Engineer: The target is a DUF3368 domain-containing protein from Planctomycetota.

Target sequence: MKKFQFLLLDAGPIIKLFELGIWNDFIKRCDVTISRTVANQAKHASQEFEDIRIDLKPYEKQDLIRIVDVELSIVKTFYDKFDLLYEVIIHPGEKETLAFLCDSSESWQVCAADGAVFRVLGLLGKSGQGISLEEVLKEIGLSRKLEWKYSKRFREKWTHQGQIDSIQNQGQQ

Starting minibinder: NLERKVAQLERAISRVLREIARLQRAIANAGDDDIEELRGQLKDSQEELALIVPAYFEYRKELEEEQRRGGGRQ

Predicted complex (target, then binder):
Amino acid sequence: MKKFQFLLLDAGPIIKLFELGIWNDFIKRCDVTISRTVANQAKHASQEFEDIRIDLKPYEKQDLIRIVDVELSIVKTFYDKFDLLYEVIIHPGEKETLAFLCDSSESWQVCAADGAVFRVLGLLGKSGQGISLEEVLKEIGLSRKLEWKYSKRFREKWTHQGQIDSIQNQGQQ
Amino acid sequence: NLERKVAQLERAISRVLREIARLQRAIANAGDDDIEELRGQLKDSQEELALIVPAYFEYRKELEEEQRRGGGRQ
């Protein structure tokens, strides 16, 4: 059985997995779900790099990953919760992924490399639903040396900031 | 209202600038094992600032335009 049955990947981890050359090994060991917007972000970002080409459609067609669409009304309802600062720091793909996670009855985890994702989770009392790429790779036996933004400590720092924001009645309208 | 939004972004910029200053001092005093994480944290704060500052100037411009359109309030 694969590890992580309810795992959402953000664009940063996807790009990093392709850079490391372990994408195929990774999706054999995890049931990976990705929002449509995030899949497009990864493709467009890879077009700026000469060595990395990312197209996730073939993997979806082979049922190796799942790409989901999120209703715009769900994203808008989720988006309307936040104050201006959070609105500014949350990227569009992150809004879609977090809206999907929050709308679901399943206990999804999101793997990200952007502090805003973990900060939102801390803000919303969902600290256990964030996971760093370092932590995922350790669990599935593909550990690698990774930059700060992929580390457990990065996740912990930004999750804690979101928790502080919540205690101080900041972040939500 | 635009005044509250501009004030919120100003406070956020000030907080991030203080954190950048704190991190720069910590880096100056860091040993080899600590410095890489601190530089990562500095980059985090710099990236946060890079999102907030353009938004601040956009809202500041809108506030100035609102004040011009409301010039009958002079």

Analyst: Every structure and effect here comes from comparing predicted interfaces, so all are computed rather than measured.

Engineer: In what direction, if any, would L9E/E37Q/A55R/Y59H move predicted binding?

Analyst: Sharply downward, with no reliable pose. In the starting design, binder Leu9 and Tyr59 touch target Leu84, and binder Ala55 touches target Val88, so charges at 9 and 55 probably suit this greasy patch poorly. Binder Gln37 also cannot keep Glu37's salt bridge to target Arg153.

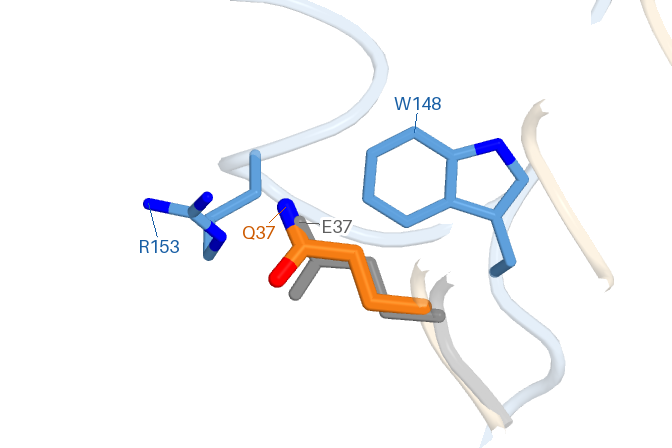
E37Q near target Trp148 and Arg153, overlaid on the parent's pose, with the old side chain gray, the new orange and target residues blue. In every panel, a dashed line is a polar contact in that particular model; the text follows the consensus of the predictions, so the two can differ.

Engineer: Does Q8I/L9W/Q41M/A55M retain, exceed or fall short of the parent's predicted binding?

Analyst: It falls far short, and its placement is uncertain. Binder Ile8 cannot make Gln8's hydrogen bond to target Asp83, while Trp9 and Met55 may crowd target Leu84 and Val88. Met41 replaces a glutamine beside target Trp148, with unknown effect.

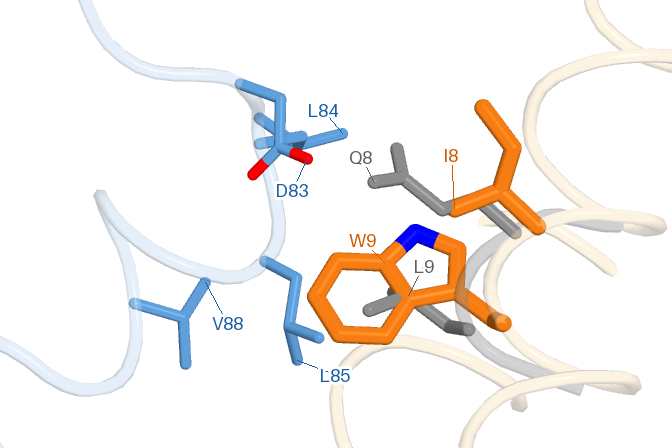
L9W and Q8I with target Asp83, Leu84, Leu85 and Val88.

Engineer: Is Q8T/L17R/Q41E/Y59W predicted to be a stronger or weaker binder?

Analyst: Stronger, so it becomes the parent. Binder Glu41 keeps the contact with target Trp148 and also reaches target Lys157, whose positive charge may suit it. Binder Trp59 offers target Leu84 a broader ring. Thr8 gives up the hydrogen bond, only grazing target Asp83 and Leu85, and Arg17 has no stable contact. No single edit can take the credit.

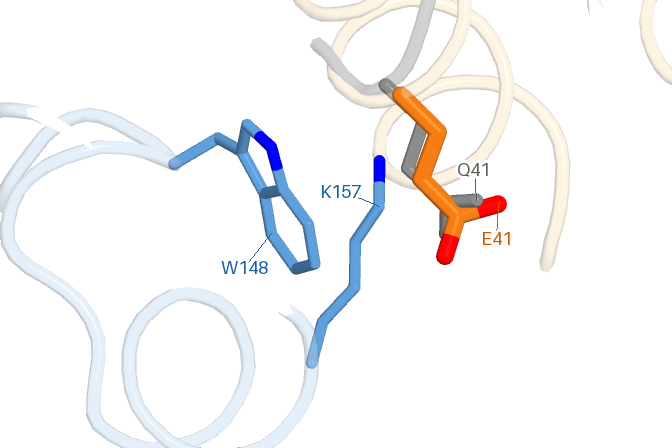
Q41E with target Trp148 and Lys157.

Engineer: Which way would L9W/G40M/L51I/A55I move predicted binding?

Analyst: Far downward, without a dependable pose. The parent's Leu9 and Ala55 meet target Leu84 and Val88, its Leu51 meets target His91, and its Gly40 skims target Trp148. The replacements are all hydrophobic, so size or shape may be the problem.

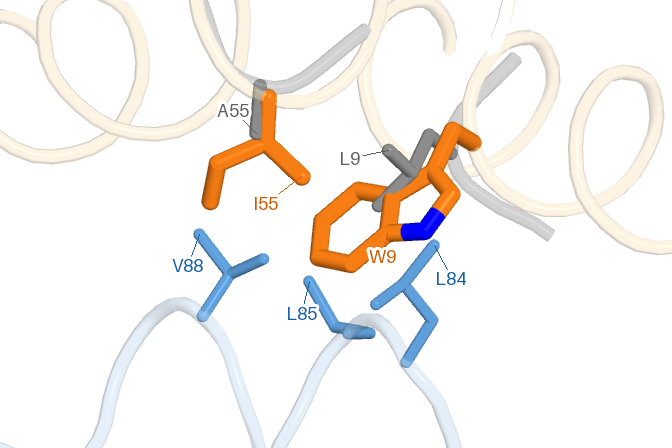
L9W and A55I overlaid on the parent's pose, with target Leu84, Leu85 and Val88.

Engineer: Does R11I/E37A/E41Q/L51N keep the parent's predicted binding, beat it or fall below it?

Analyst: It falls below. Binder Ala37 still touches target Trp148 but loses the salt bridge to Arg153, and binder Gln41 keeps its contacts without a charge to complement target Lys157. Binder Asn51 leaves target His91 and only brushes Val88, while binder Ile11 makes no lasting contact. A new hydrogen bond from binder Arg15 to target Gln170 apparently cannot compensate.

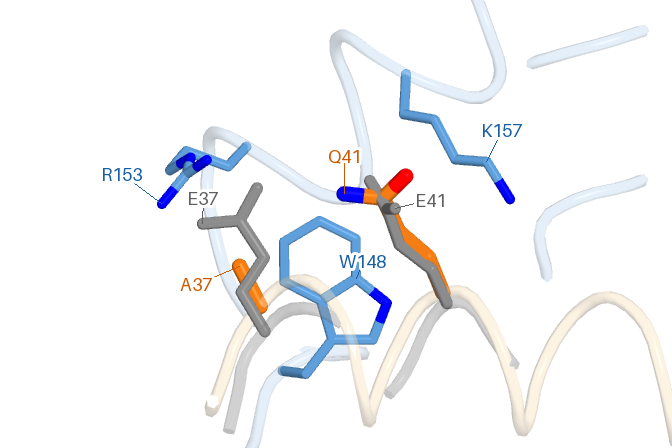
E41Q and E37A with target Trp148, Arg153 and Lys157.

Engineer: Would K5F/A12L/G40Y/D44L be expected to bind more strongly or more weakly?

Analyst: Much more weakly, with no trustworthy pose. The parent's Asp44 hydrogen-bonds to target Trp148 and Trp158, rests against Phe154 and forms a salt bridge with Lys157. Leucine cannot supply those polar interactions. Binder positions 5, 12 and 40 also grow beside target Leu84, Leu85 and Trp148, respectively, so crowding may contribute.

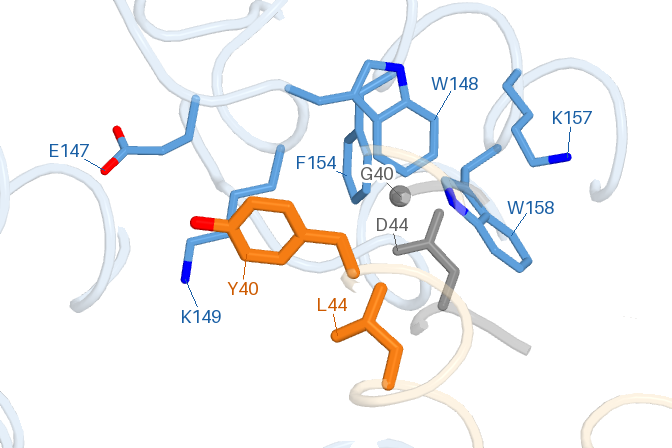
D44L and G40Y with target Glu147, Trp148, Lys149, Phe154, Lys157 and Trp158.

Engineer: Where would G40F/E41L/D44V/E48Y take predicted binding?

Analyst: Steeply downward, and the model cannot place it reliably. Three binder acids disappear: Glu41 and Asp44 by target Lys157, and Glu48, which pairs with target Arg119. Binder Phe40 also adds a ring near target Trp148. Aromatic as this site is, it seems to need polar partners too.

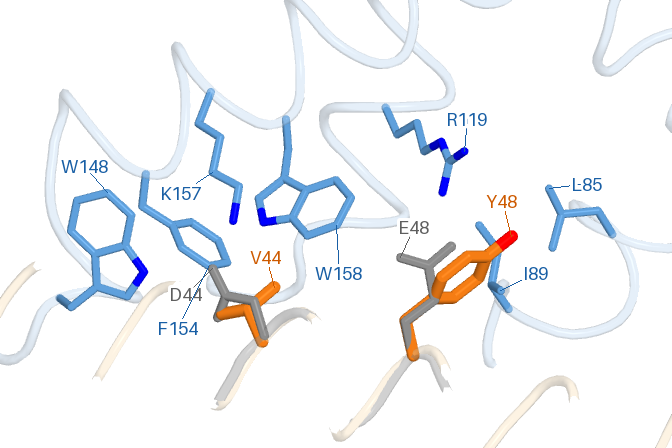
E48Y and D44V overlaid on the parent's pose, with target Leu85, Ile89, Arg119, Trp148, Phe154, Lys157 and Trp158.

Engineer: Does G40N/I52V/W59Y/R69A retain, exceed or fall short of the parent in predicted binding?

Analyst: It roughly retains it, and the parent stays. Binder Asn40 meets target Trp148 more fully than glycine, but the shorter Val52 only grazes target Leu85, Val88 and Ile89, where Ile52 sits against Leu85. Binder Tyr59 still covers target Leu84, and position 69 has no stable contact. Binder Glu37 and Glu41 lose packing with target Arg153 and Trp148, respectively, so gains and losses may cancel.

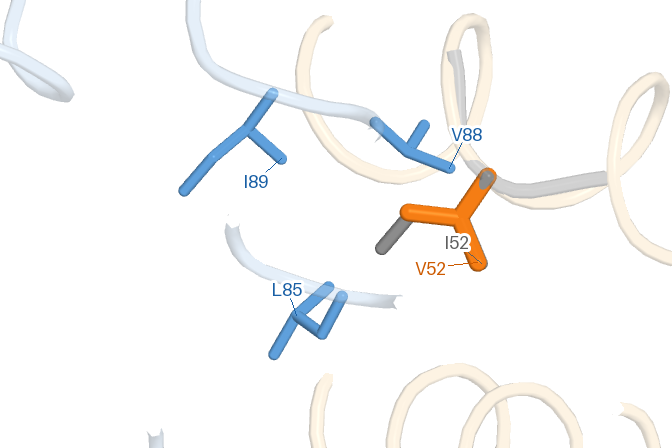
I52V with target Leu85, Val88 and Ile89.

Engineer: Is L9I/A12F/A55L/W59F a stronger or weaker binder in the prediction?

Analyst: Far weaker, with its pose unresolved. The parent's Ala12 and Ala55 touch target Leu85 and Val88, and bigger side chains could hold the helices away from them. Both of the binder's edits at 9 and 59 also reshape the surface facing target Leu84.

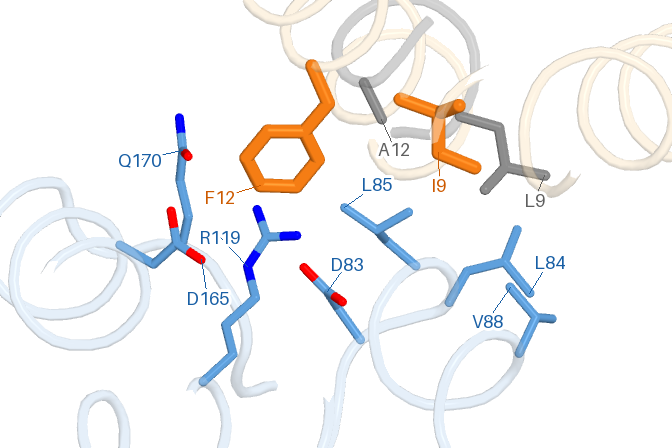
A12F and L9I with target Asp83, Leu84, Leu85, Val88, Arg119, Asp165 and Gln170.

Engineer: In what direction would K5F/T8L/L9N/L51N shift predicted binding?

Analyst: Well downward, with no credible pose. Polar asparagines replace the binder leucines touching target Leu84 and His91, probably costing hydrophobic contact. Binder Phe5 and Leu8 add bulk near target Leu84 and Asp83, but their part is unclear.

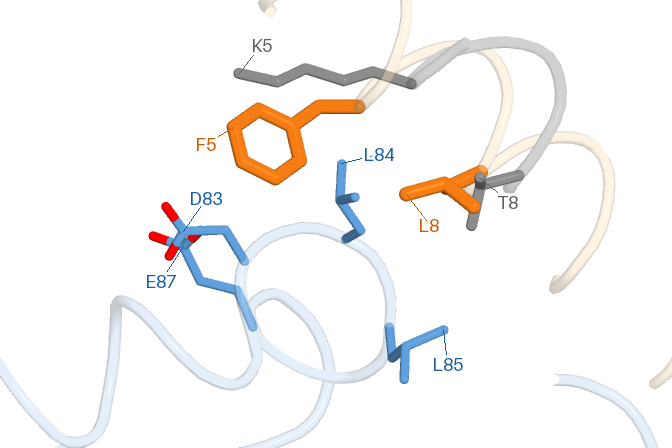
K5F and T8L with target Asp83, Leu84, Leu85 and Glu87.

Engineer: Would T8I/K43Q/V53A/E64A match, surpass or trail the parent's predicted binding?

Analyst: It about matches, so these edits are not kept. Binder Ile8 sits more fully against target Asp83 and Leu85 than threonine does, without an evident benefit. Binder positions 43, 53 and 64 have no consistent target contact before or after.

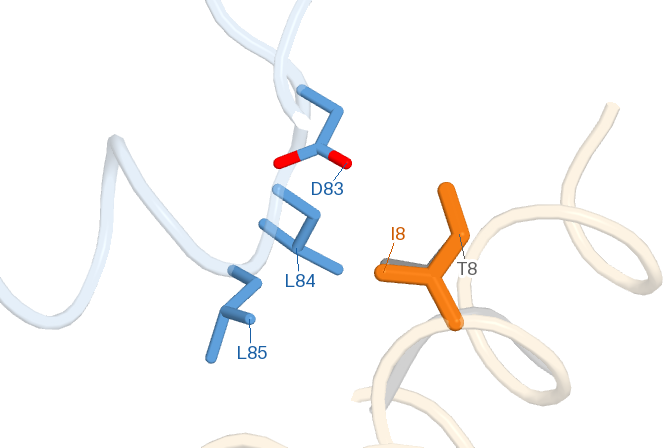
T8I with target Asp83, Leu84 and Leu85.

Engineer: Is L9V/A12W/E48D/W59F expected to be stronger or weaker?

Analyst: Much weaker, and no pose is convincing. Binder Trp12 may be too large for alanine's place against target Leu85. Binder Val9 and Phe59 offer target Leu84 less surface, and binder Asp48 has less reach toward target Arg119.

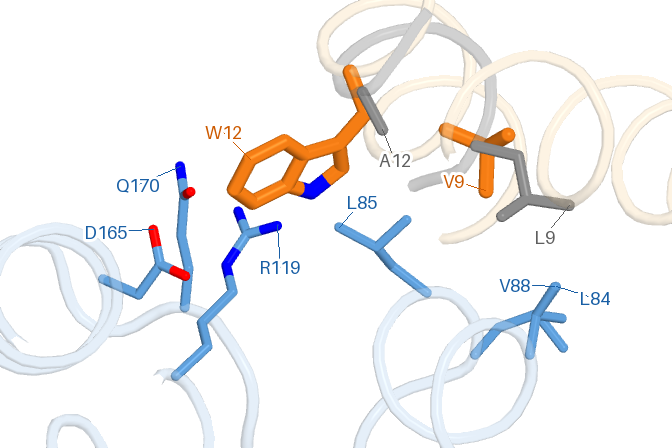
A12W and L9V with target Leu84, Leu85, Val88, Arg119, Asp165 and Gln170.

Engineer: Which way does T8K/L9M/E37R/I52V send predicted binding?

Analyst: Far downward. Binder Arg37 still touches target Trp148 and Arg153, but the salt bridge becomes a pairing of positive charges, a likely penalty. Binder Met9 shifts from target Leu84 to Leu85, Val52 stays against Leu85, and binder Asp44 loses target Phe154. Binder Lys8 gains a hydrogen bond to the backbone of target Asn169, and binder Trp59 reaches target Val88, apparently to little avail.

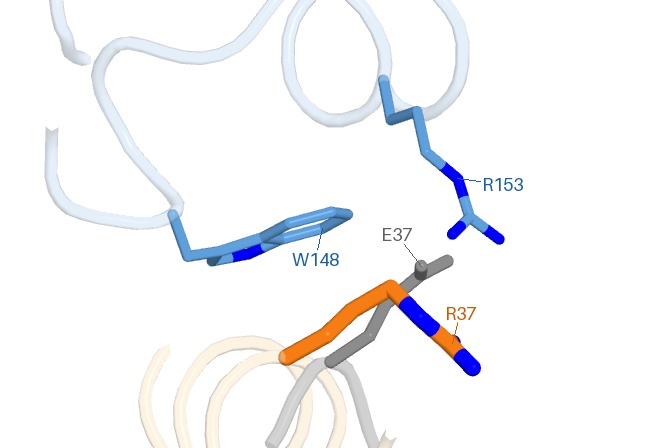
E37R with target Trp148 and Arg153.

Engineer: Does R4H/R11H/E37M/E41V retain, exceed or fall short of the parent's predicted binding?

Analyst: It falls short. Binder Met37 keeps the packing against target Trp148 and Arg153 but not the salt bridge, and binder Val41 keeps target Trp148 but loses Lys157. Neither histidine makes a stable contact. Packing alone seems a poor substitute for these acids.

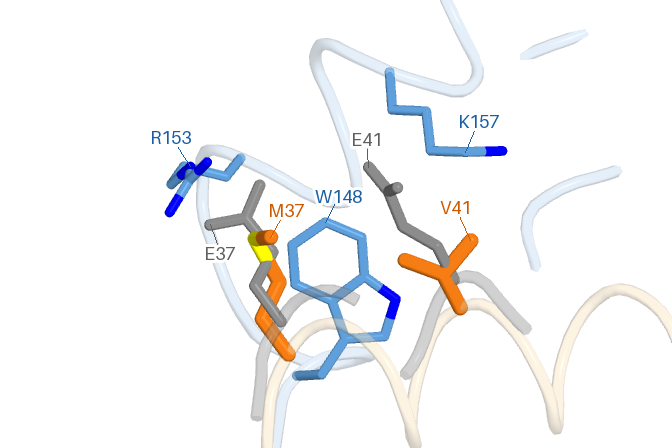
E37M and E41V with target Trp148, Arg153 and Lys157.

Engineer: Is K5D/G40N/E48L/G72H a stronger or weaker predicted binder?

Analyst: Stronger, and it becomes the parent. Binder Leu48 trades the salt bridge with target Arg119 for hydrophobic contact with target Trp158, and binder Asn40 settles against target Trp148. Binder Asp5 still touches target Leu84, while His72, in a binder loop, has no stable contact. Binder Thr8 and Leu9 gain packing with target Asp83 and Leu85, respectively, though binder Glu37 keeps only its salt bridge to target Arg153 and its Trp148 contact. Leu48 is a plausible contributor, but it is not isolated.

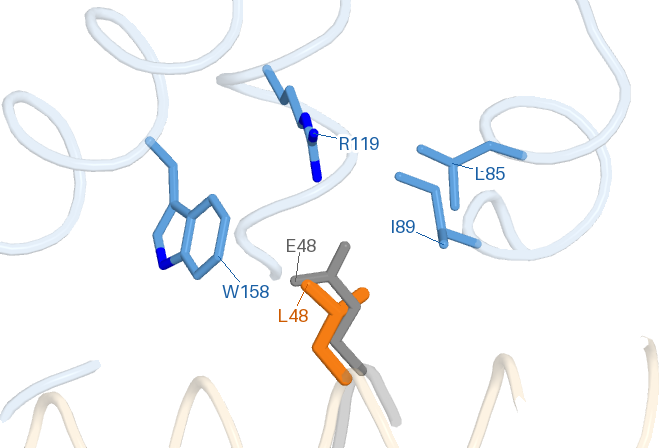
E48L with target Leu85, Ile89, Arg119 and Trp158.

Engineer: In what direction, if any, would E37W/D44W/L51G/I52M move predicted binding?

Analyst: Sharply downward, with no reliable placement. The binder's new tryptophans cannot form the salt bridges to target Arg153 and Lys157, and Trp44 may crowd the target's aromatic rings. Binder Gly51 removes light contact with target Val88 and Ile89 and may loosen the helix, while binder Met52 changes the shape facing target Leu85.

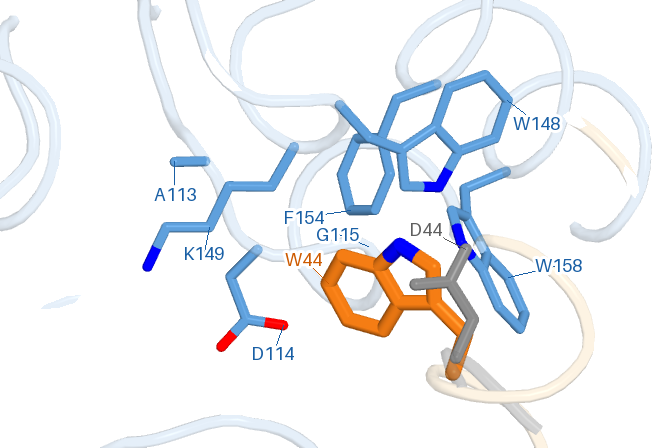
D44W overlaid on the parent's pose, with target Ala113, Asp114, Gly115, Trp148, Lys149, Phe154 and Trp158.

Engineer: Which design is best overall?

Analyst: The one carrying K5D/Q8T/L17R/G40N/Q41E/E48L/Y59W/G72H. It is predicted to bind far better than the start, with a confidently modelled interface.

Final sequence: NLERDVATLERAISRVRREIARLQRAIANAGDDDIEELRNELKDSQELLALIVPAYFEWRKELEEEQRRGGHRQ

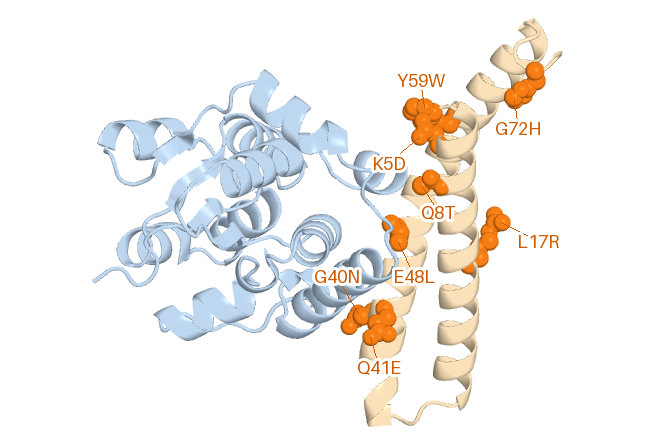
The whole final complex, with the target pale blue, the binder pale orange and side chains that differ from the start as orange spheres.

Engineer: What does this target want from a binder?

Analyst: The predictions favor a close hydrophobic fit over target Leu84, Leu85 and Val88. The binder supplies it with Leu9, Ile52, small alanines at 12 and 55, and tryptophan or perhaps tyrosine at 59, flanked by Asp5 and Thr8.

Around target Trp148, Phe154 and Trp158, they favor acids that both pack and complement nearby positive charges: binder Glu37 for target Arg153, and binder Glu41 and Asp44 for target Lys157. Asp44 also hydrogen-bonds to Trp148. Binder Asn40 fits against Trp148, and Leu48 against Trp158, so the salt bridge to target Arg119 appears dispensable. Binder Arg4 and Arg15 add hydrogen bonds to target Gln173 and Gln170, although Arg15 remains close to the like-charged Arg119.

The predictions disfavor replacing binder Leu9, enlarging Ala12 or Ala55, putting large hydrophobic groups at 40, and removing the acid at 37 or 44. Every such variant fares worse in the modelling, but each carries several edits, so these are patterns rather than isolated effects.